The target is a CdiI immunity protein domain-containing protein from Bacillales.

Target sequence: MYNSYDYLEELEDFLGGTFHQDIGSPEQALNEFINEVSKECLLSTIKDCEKFLNSNLTKQEKESFIQNNAEVYFPAIELTPLQWLNKLVQQMKEAVKTK

Starting minibinder sequence: SAERELIEELAEQAKPIESKEDVAILRSSLRRLFGSGFRIAGRRELTPEEKEEKFERKIASFLDQELKSPEARAAFAAIAEAGRERMLAVIRSQ

Every structure and every effect on binding described here is a model's prediction, not a measurement.

The first variant, E45Y+L63I, is predicted to improve binding greatly. In a binder loop, E45 has no stable contact with the target, whereas Y45 forms a hydrogen bond to target E9. Position 63, in the binder's third helix, has no lasting contact with either side chain. The pose shifts: binder S36 and R39 gain polar contacts with target D13, while salt bridges from binder K54 to target D13 and binder R57 to target E9 disappear. Replacing a negative charge with a hydrogen-bond donor near an acidic surface is a plausible benefit, though the substitutions are not tested separately. This variant becomes the parent, the design on which further substitutions are made.

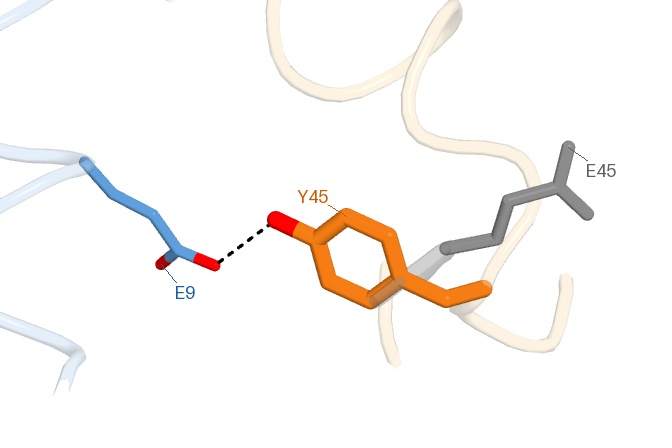
E45Y beside target E9, with the old binder laid onto the new pose, the old side chain in gray, the new one in orange and the target residue in blue. The close-ups each come from a single predicted structure, whose polar contacts are dashed; a bond that most other predictions lack is treated as absent in the text.

I25A+S36A ranks lower than the parent and is set aside. Both positions lie in the binder's second helix. A25 rests against target E36, where I25 had no persistent contact, and A36 touches target D13 but cannot make the serine's hydrogen bond. Either the missing hydroxyl or the loss of isoleucine's bulk could be responsible.

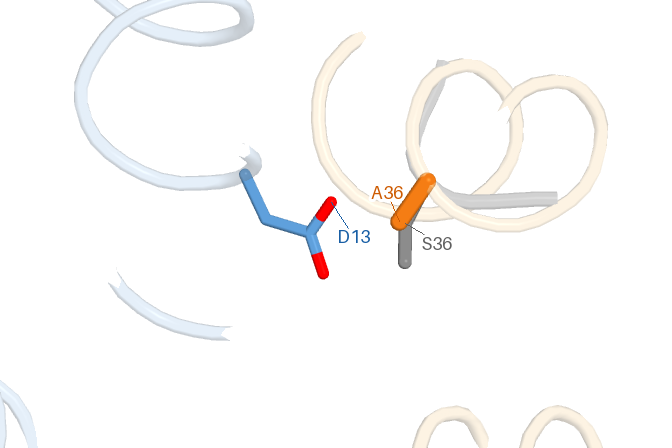
S36A next to target D13.

With S28P+K54R+E66R, the model finds binding far less likely, and the parent stays. In the parent, binder S28 hydrogen-bonds to target E36, binder K54 forms salt bridges with target D6 and E9, and binder E66 only grazes target E36. The variant cannot be placed reliably, so its contacts are unknown. Proline removes the hydroxyl and may distort the second helix, but the arginines could also contribute.

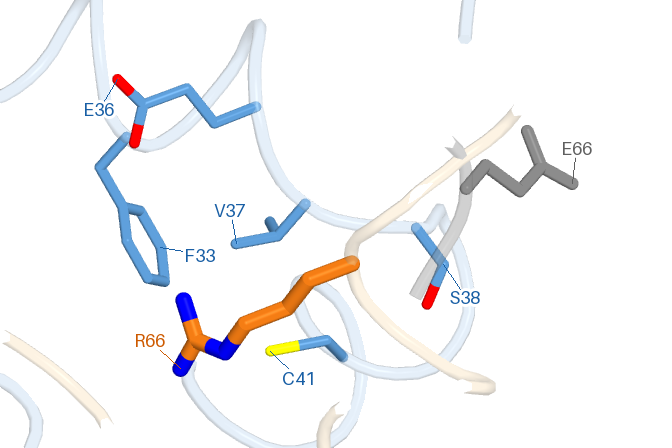
E66R laid onto the parent's pose, near target F33, E36, V37, S38 and C41.

R32M is predicted to impair binding severely and is discarded. From the binder's second helix, R32 lies against target G17 and F33, hydrogen-bonds to target T18 and forms a salt bridge with target E36. With methionine, no dependable pose emerges. Methionine keeps a long, flexible chain but lacks the charged tip, suggesting that nonpolar contact alone is not enough here.

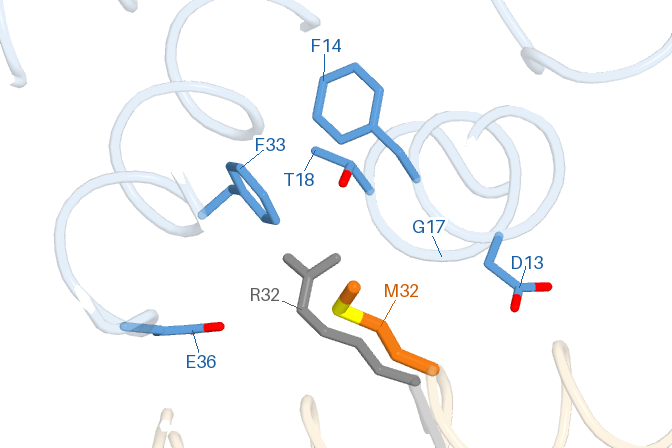
R32M laid onto the parent's pose, among target residues including G17, T18, F33 and E36.

S36V+K54A+K58R ranks far lower and is not kept. All three binder positions face an acidic stretch of target helix: S36 hydrogen-bonds to target D13, while in the third helix K54 pairs with target D6 and E9, and K58 with target E10 and D13. The variant's placement is uncertain. Valine removes a hydroxyl and alanine a positive charge, while arginine keeps the charge in a different shape, so the cost may be shared.

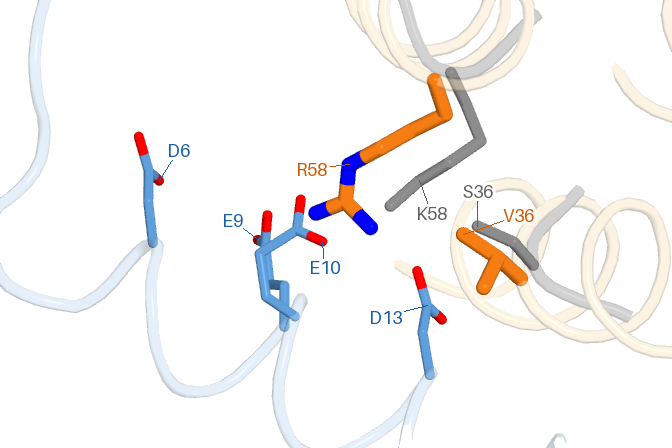
K58R and S36V laid onto the parent's pose, facing target D6, E9, E10 and D13.

S36A alone leaves predicted binding about unchanged, and the parent retains its serine. Alanine again trades the hydrogen bond to target D13 for simple packing. Elsewhere, binder Q65 gains a backbone hydrogen bond with target S38 and binder E66 meets target V37, while binder R31 loses its salt bridge to target D22. The hydroxyl therefore looks dispensable. This points to I25A, alone or in combination, as the problem in I25A+S36A, although the contacts do not show why.

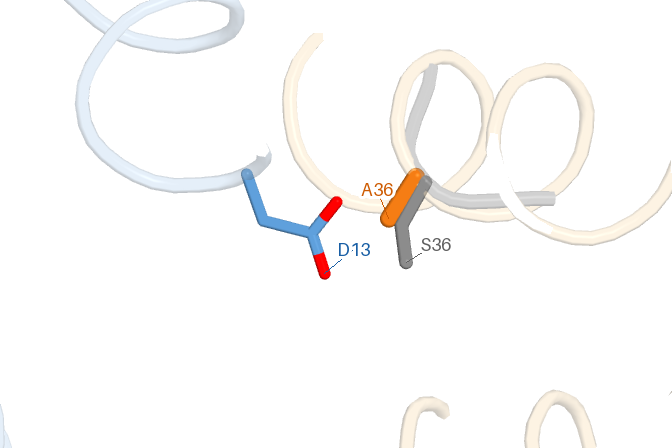
The single substitution S36A beside target D13.

R31H+E66K is much less likely to bind, by the model, and is dropped. In the binder's second helix, H31 still sits against target H20, but offers target D22 a hydrogen bond in place of arginine's salt bridge. Binder K66, in a loop, only brushes target E36, V37 and S38. The links from binder S28 to target E36 and from binder K54 to target D6 also vanish, so the penalty may reflect loosening across the interface. It cannot be assigned to either substitution alone.

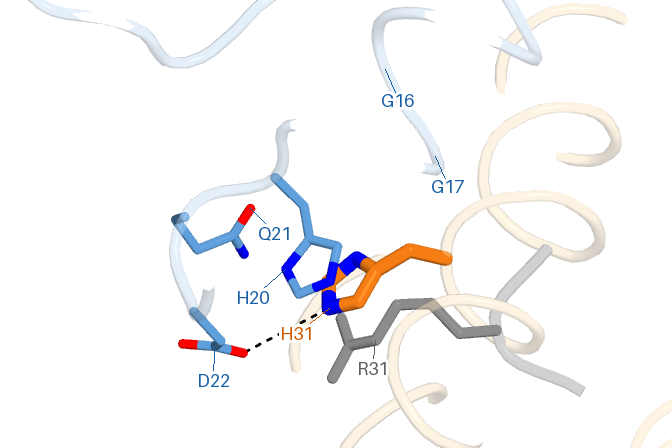
R31H with target G16, G17, H20, Q21 and D22.

R43Y sharply impairs predicted binding, so the arginine stays. This binder loop residue lies along target E9 and forms salt bridges with target E9 and E12. The model finds no convincing arrangement for the tyrosine variant. Tyrosine can donate a hydrogen bond but cannot offset the charge of neighboring glutamates, which probably explains the loss.

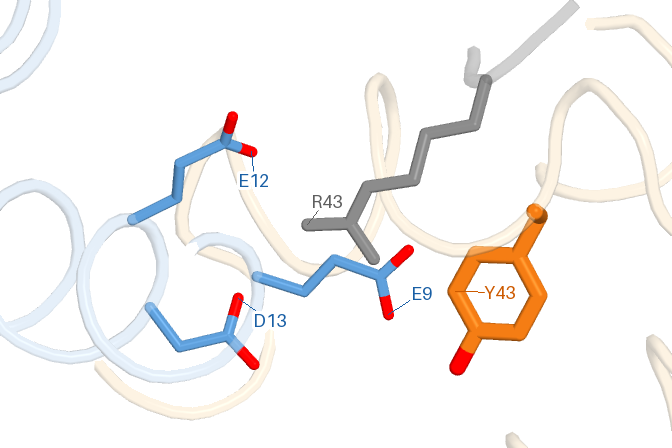
R43Y laid onto the parent's pose, near target E9, E12 and D13.

Y45H ranks lower, and the parent is retained. Binder Y45 hydrogen-bonds to target E9, whereas the shorter histidine hardly reaches it. Because this substitution is made alone, it suggests that tyrosine does more than remove the original glutamate's charge: its length and hydroxyl appear to count too.

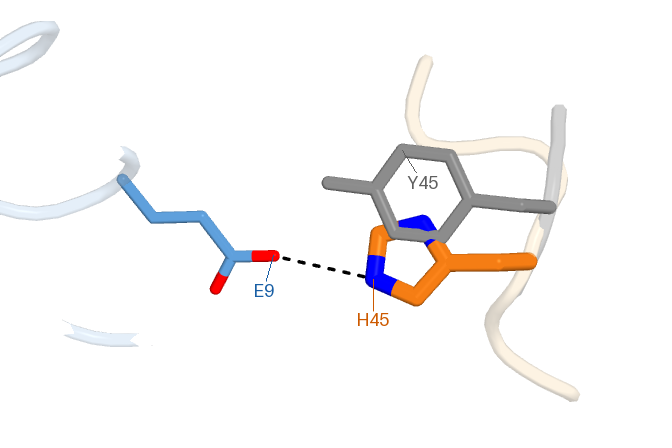
Y45H beside target E9.

For S28G+R43L, the prediction is a large impairment of binding, and neither substitution is kept. Glycine lacks the hydroxyl that binder S28 offers target E36, and leucine lacks the charge that binder R43 offers target E9 and E12. No trustworthy pose results. The outcome agrees with R43Y in suggesting a need for positive charge in that loop, although glycine may also weaken the second helix.

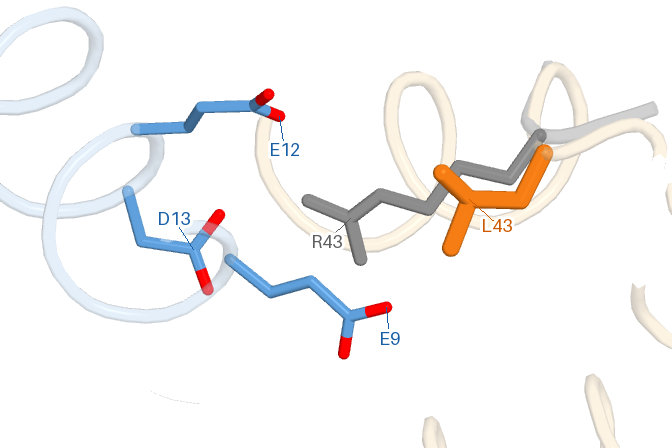
R43L laid onto the parent's pose, with target E9, E12 and D13.

S36A+F62Q+Q65P ranks far below the parent and is set aside. Binder S36 hydrogen-bonds to target D13, but alanine there is tolerated on its own. Binder F62 and Q65, in the third helix, have no regular contact with the target, and the variant has no settled pose, so contacts explain little. Replacing a hydrophobic ring with a polar side chain, or putting proline in a helix, may disturb the binder's own fold.

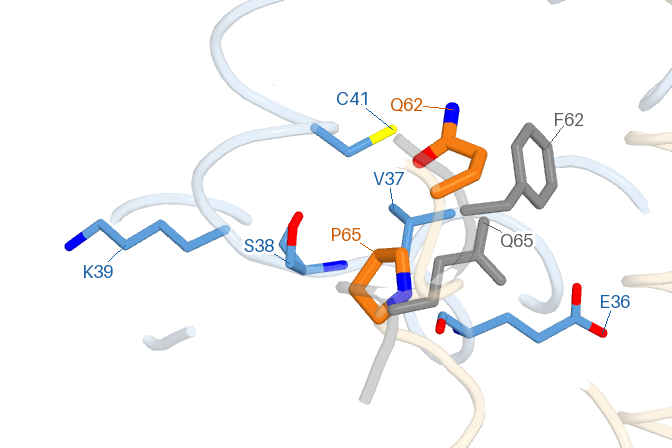
Q65P and F62Q laid onto the parent's pose, near target E36, V37, S38, K39 and C41.

R4K+S28R+R31L is predicted to improve binding and becomes the new parent. Where binder S28 only hydrogen-bonded to target E36, R28 extends along target E32 and E36 and forms salt bridges with them. Binder L31 nestles against target G17 and H20 but gives up the salt bridge to target D22. In the first helix, binder K4 also loses the link that R4 had to target D22. A long, positive side chain suits the glutamates facing position 28 and may outweigh these losses, though this variant does not isolate it.

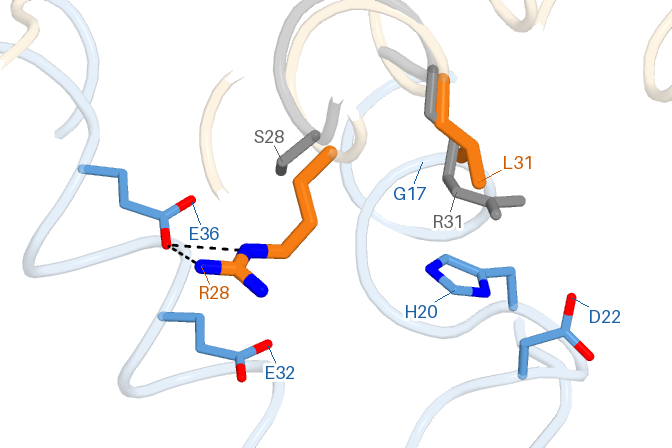
R31L and S28R with target G17, H20, D22, E32 and E36.

The model rates R32F+Y45H+K54N far less likely to bind than this parent, which is kept. In the parent, binder R32 contacts target G17 and F33, binder Y45 hydrogen-bonds to target E9, and binder K54 pairs with target D6 and E9. The variant's position on the target is unresolved. It removes positive charges and repeats the unfavorable Y45H, so several costs probably add up.

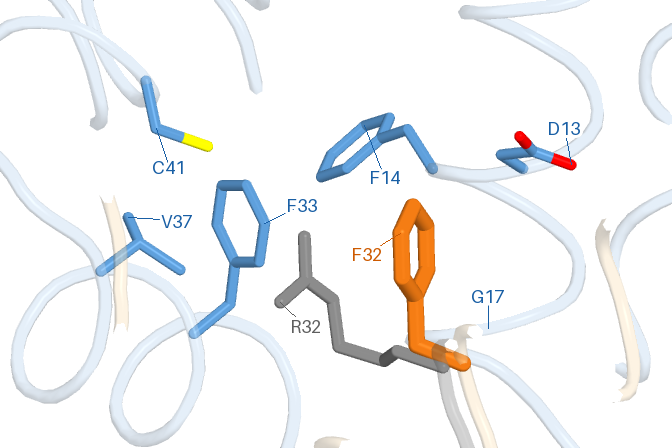
R32F laid onto the parent's pose, among target residues including F14, G17, F33 and V37.

K4V+S36K+Y45D ranks lower and is not carried forward. The binder adopts a different pose, in which V4 touches target S38, where K4 had no stable partner. Binder K36 forms a salt bridge with target E10, replacing serine's hydrogen bond to target D13. Binder D45 loses tyrosine's bond to target E9 and may be repelled by the acidic surface. New contacts, even a salt bridge, do not guarantee a better prediction.

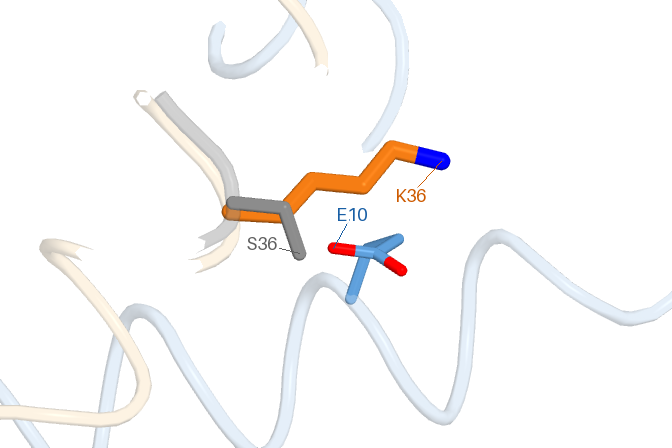
S36K beside target E10, with the old binder laid onto the new pose.

L31R, which restores the starting residue, ranks higher and becomes the parent. Binder R31 stays against target H20 and gives up leucine's contact with target G17. It does not regain its own salt bridge to target D22. Instead, binder K4 now pairs with that aspartate, and binder E66 rests on target V37. Arginine may suit the acidic surroundings better than leucine. The reversal also implies that the earlier gain came from R4K, S28R or both, in spite of R31L.

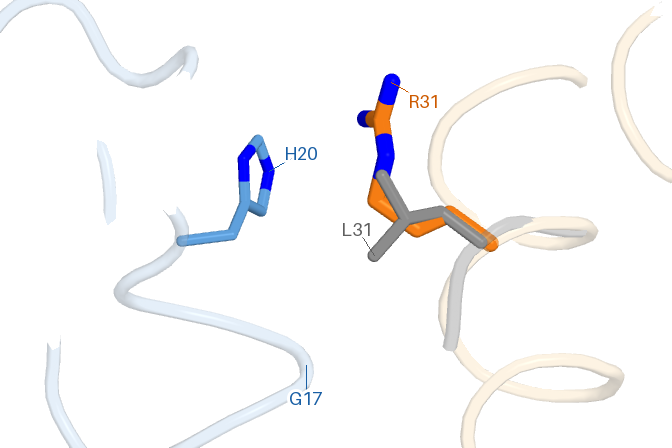
L31R next to target G17 and H20.

Y45A+K54R is predicted to impair binding heavily, and the parent stands. Alanine removes the group through which binder Y45 reaches target E9. Arginine preserves the charge that binder K54 presents to target D6 and E9, but changes its geometry. The model cannot dock this variant with any certainty. Losing tyrosine fits the other results at position 45, but K54R is never tested alone and may share the blame.

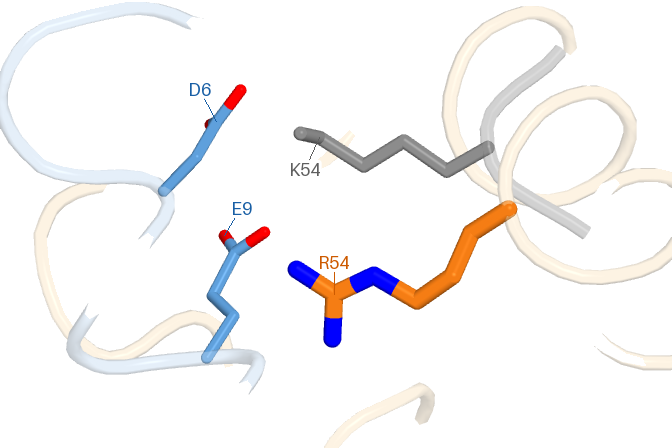
K54R laid onto the parent's pose, facing target D6 and E9.

The best design overall is the parent obtained with L31R, which differs from the start by R4K+S28R+E45Y+L63I. It ranks far higher than the starting design, and the model is confident in its interface.

Final sequence: SAEKELIEELAEQAKPIESKEDVAILRRSLRRLFGSGFRIAGRRYLTPEEKEEKFERKIASFIDQELKSPEARAAFAAIAEAGRERMLAVIRSQ

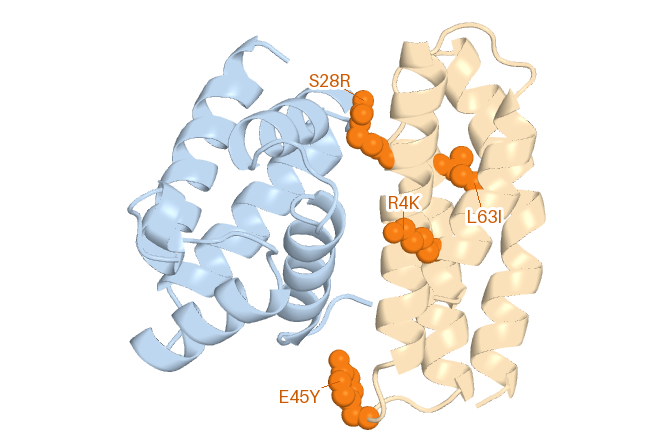
The final complex, with the target in pale blue, the binder in pale orange and the side chains that differ from the start as orange spheres.

Against this target, the predictions favor long, positively charged side chains facing its acidic helices. On one side, binder R39, R43, K54 and K58 form salt bridges with the stretch comprising target D6, E9, E10, E12 and D13, and binder Y45 adds a hydrogen bond to target E9. On the other, binder R28 engages target E32 and E36, with binder R32 and I25 also meeting target E36. At the target's loop, binder R31 lies against H20, where arginine is preferred to leucine, and binder K4 pairs with target D22. Binder position 36 accepts either serine or alanine.

Single substitutions give the clearest support for arginine at binder positions 31, 32 and 43 and tyrosine at 45. The case for R28 and the lysines rests on contacts and combined substitutions. The predictions disfavor neutral replacements for R32 or R43 and shorter or acidic residues at 45. More tentatively, they argue against putting proline or glycine in the binder's helices, or giving up hydrophobic residues such as I25 and F62 just because they make little contact with the target.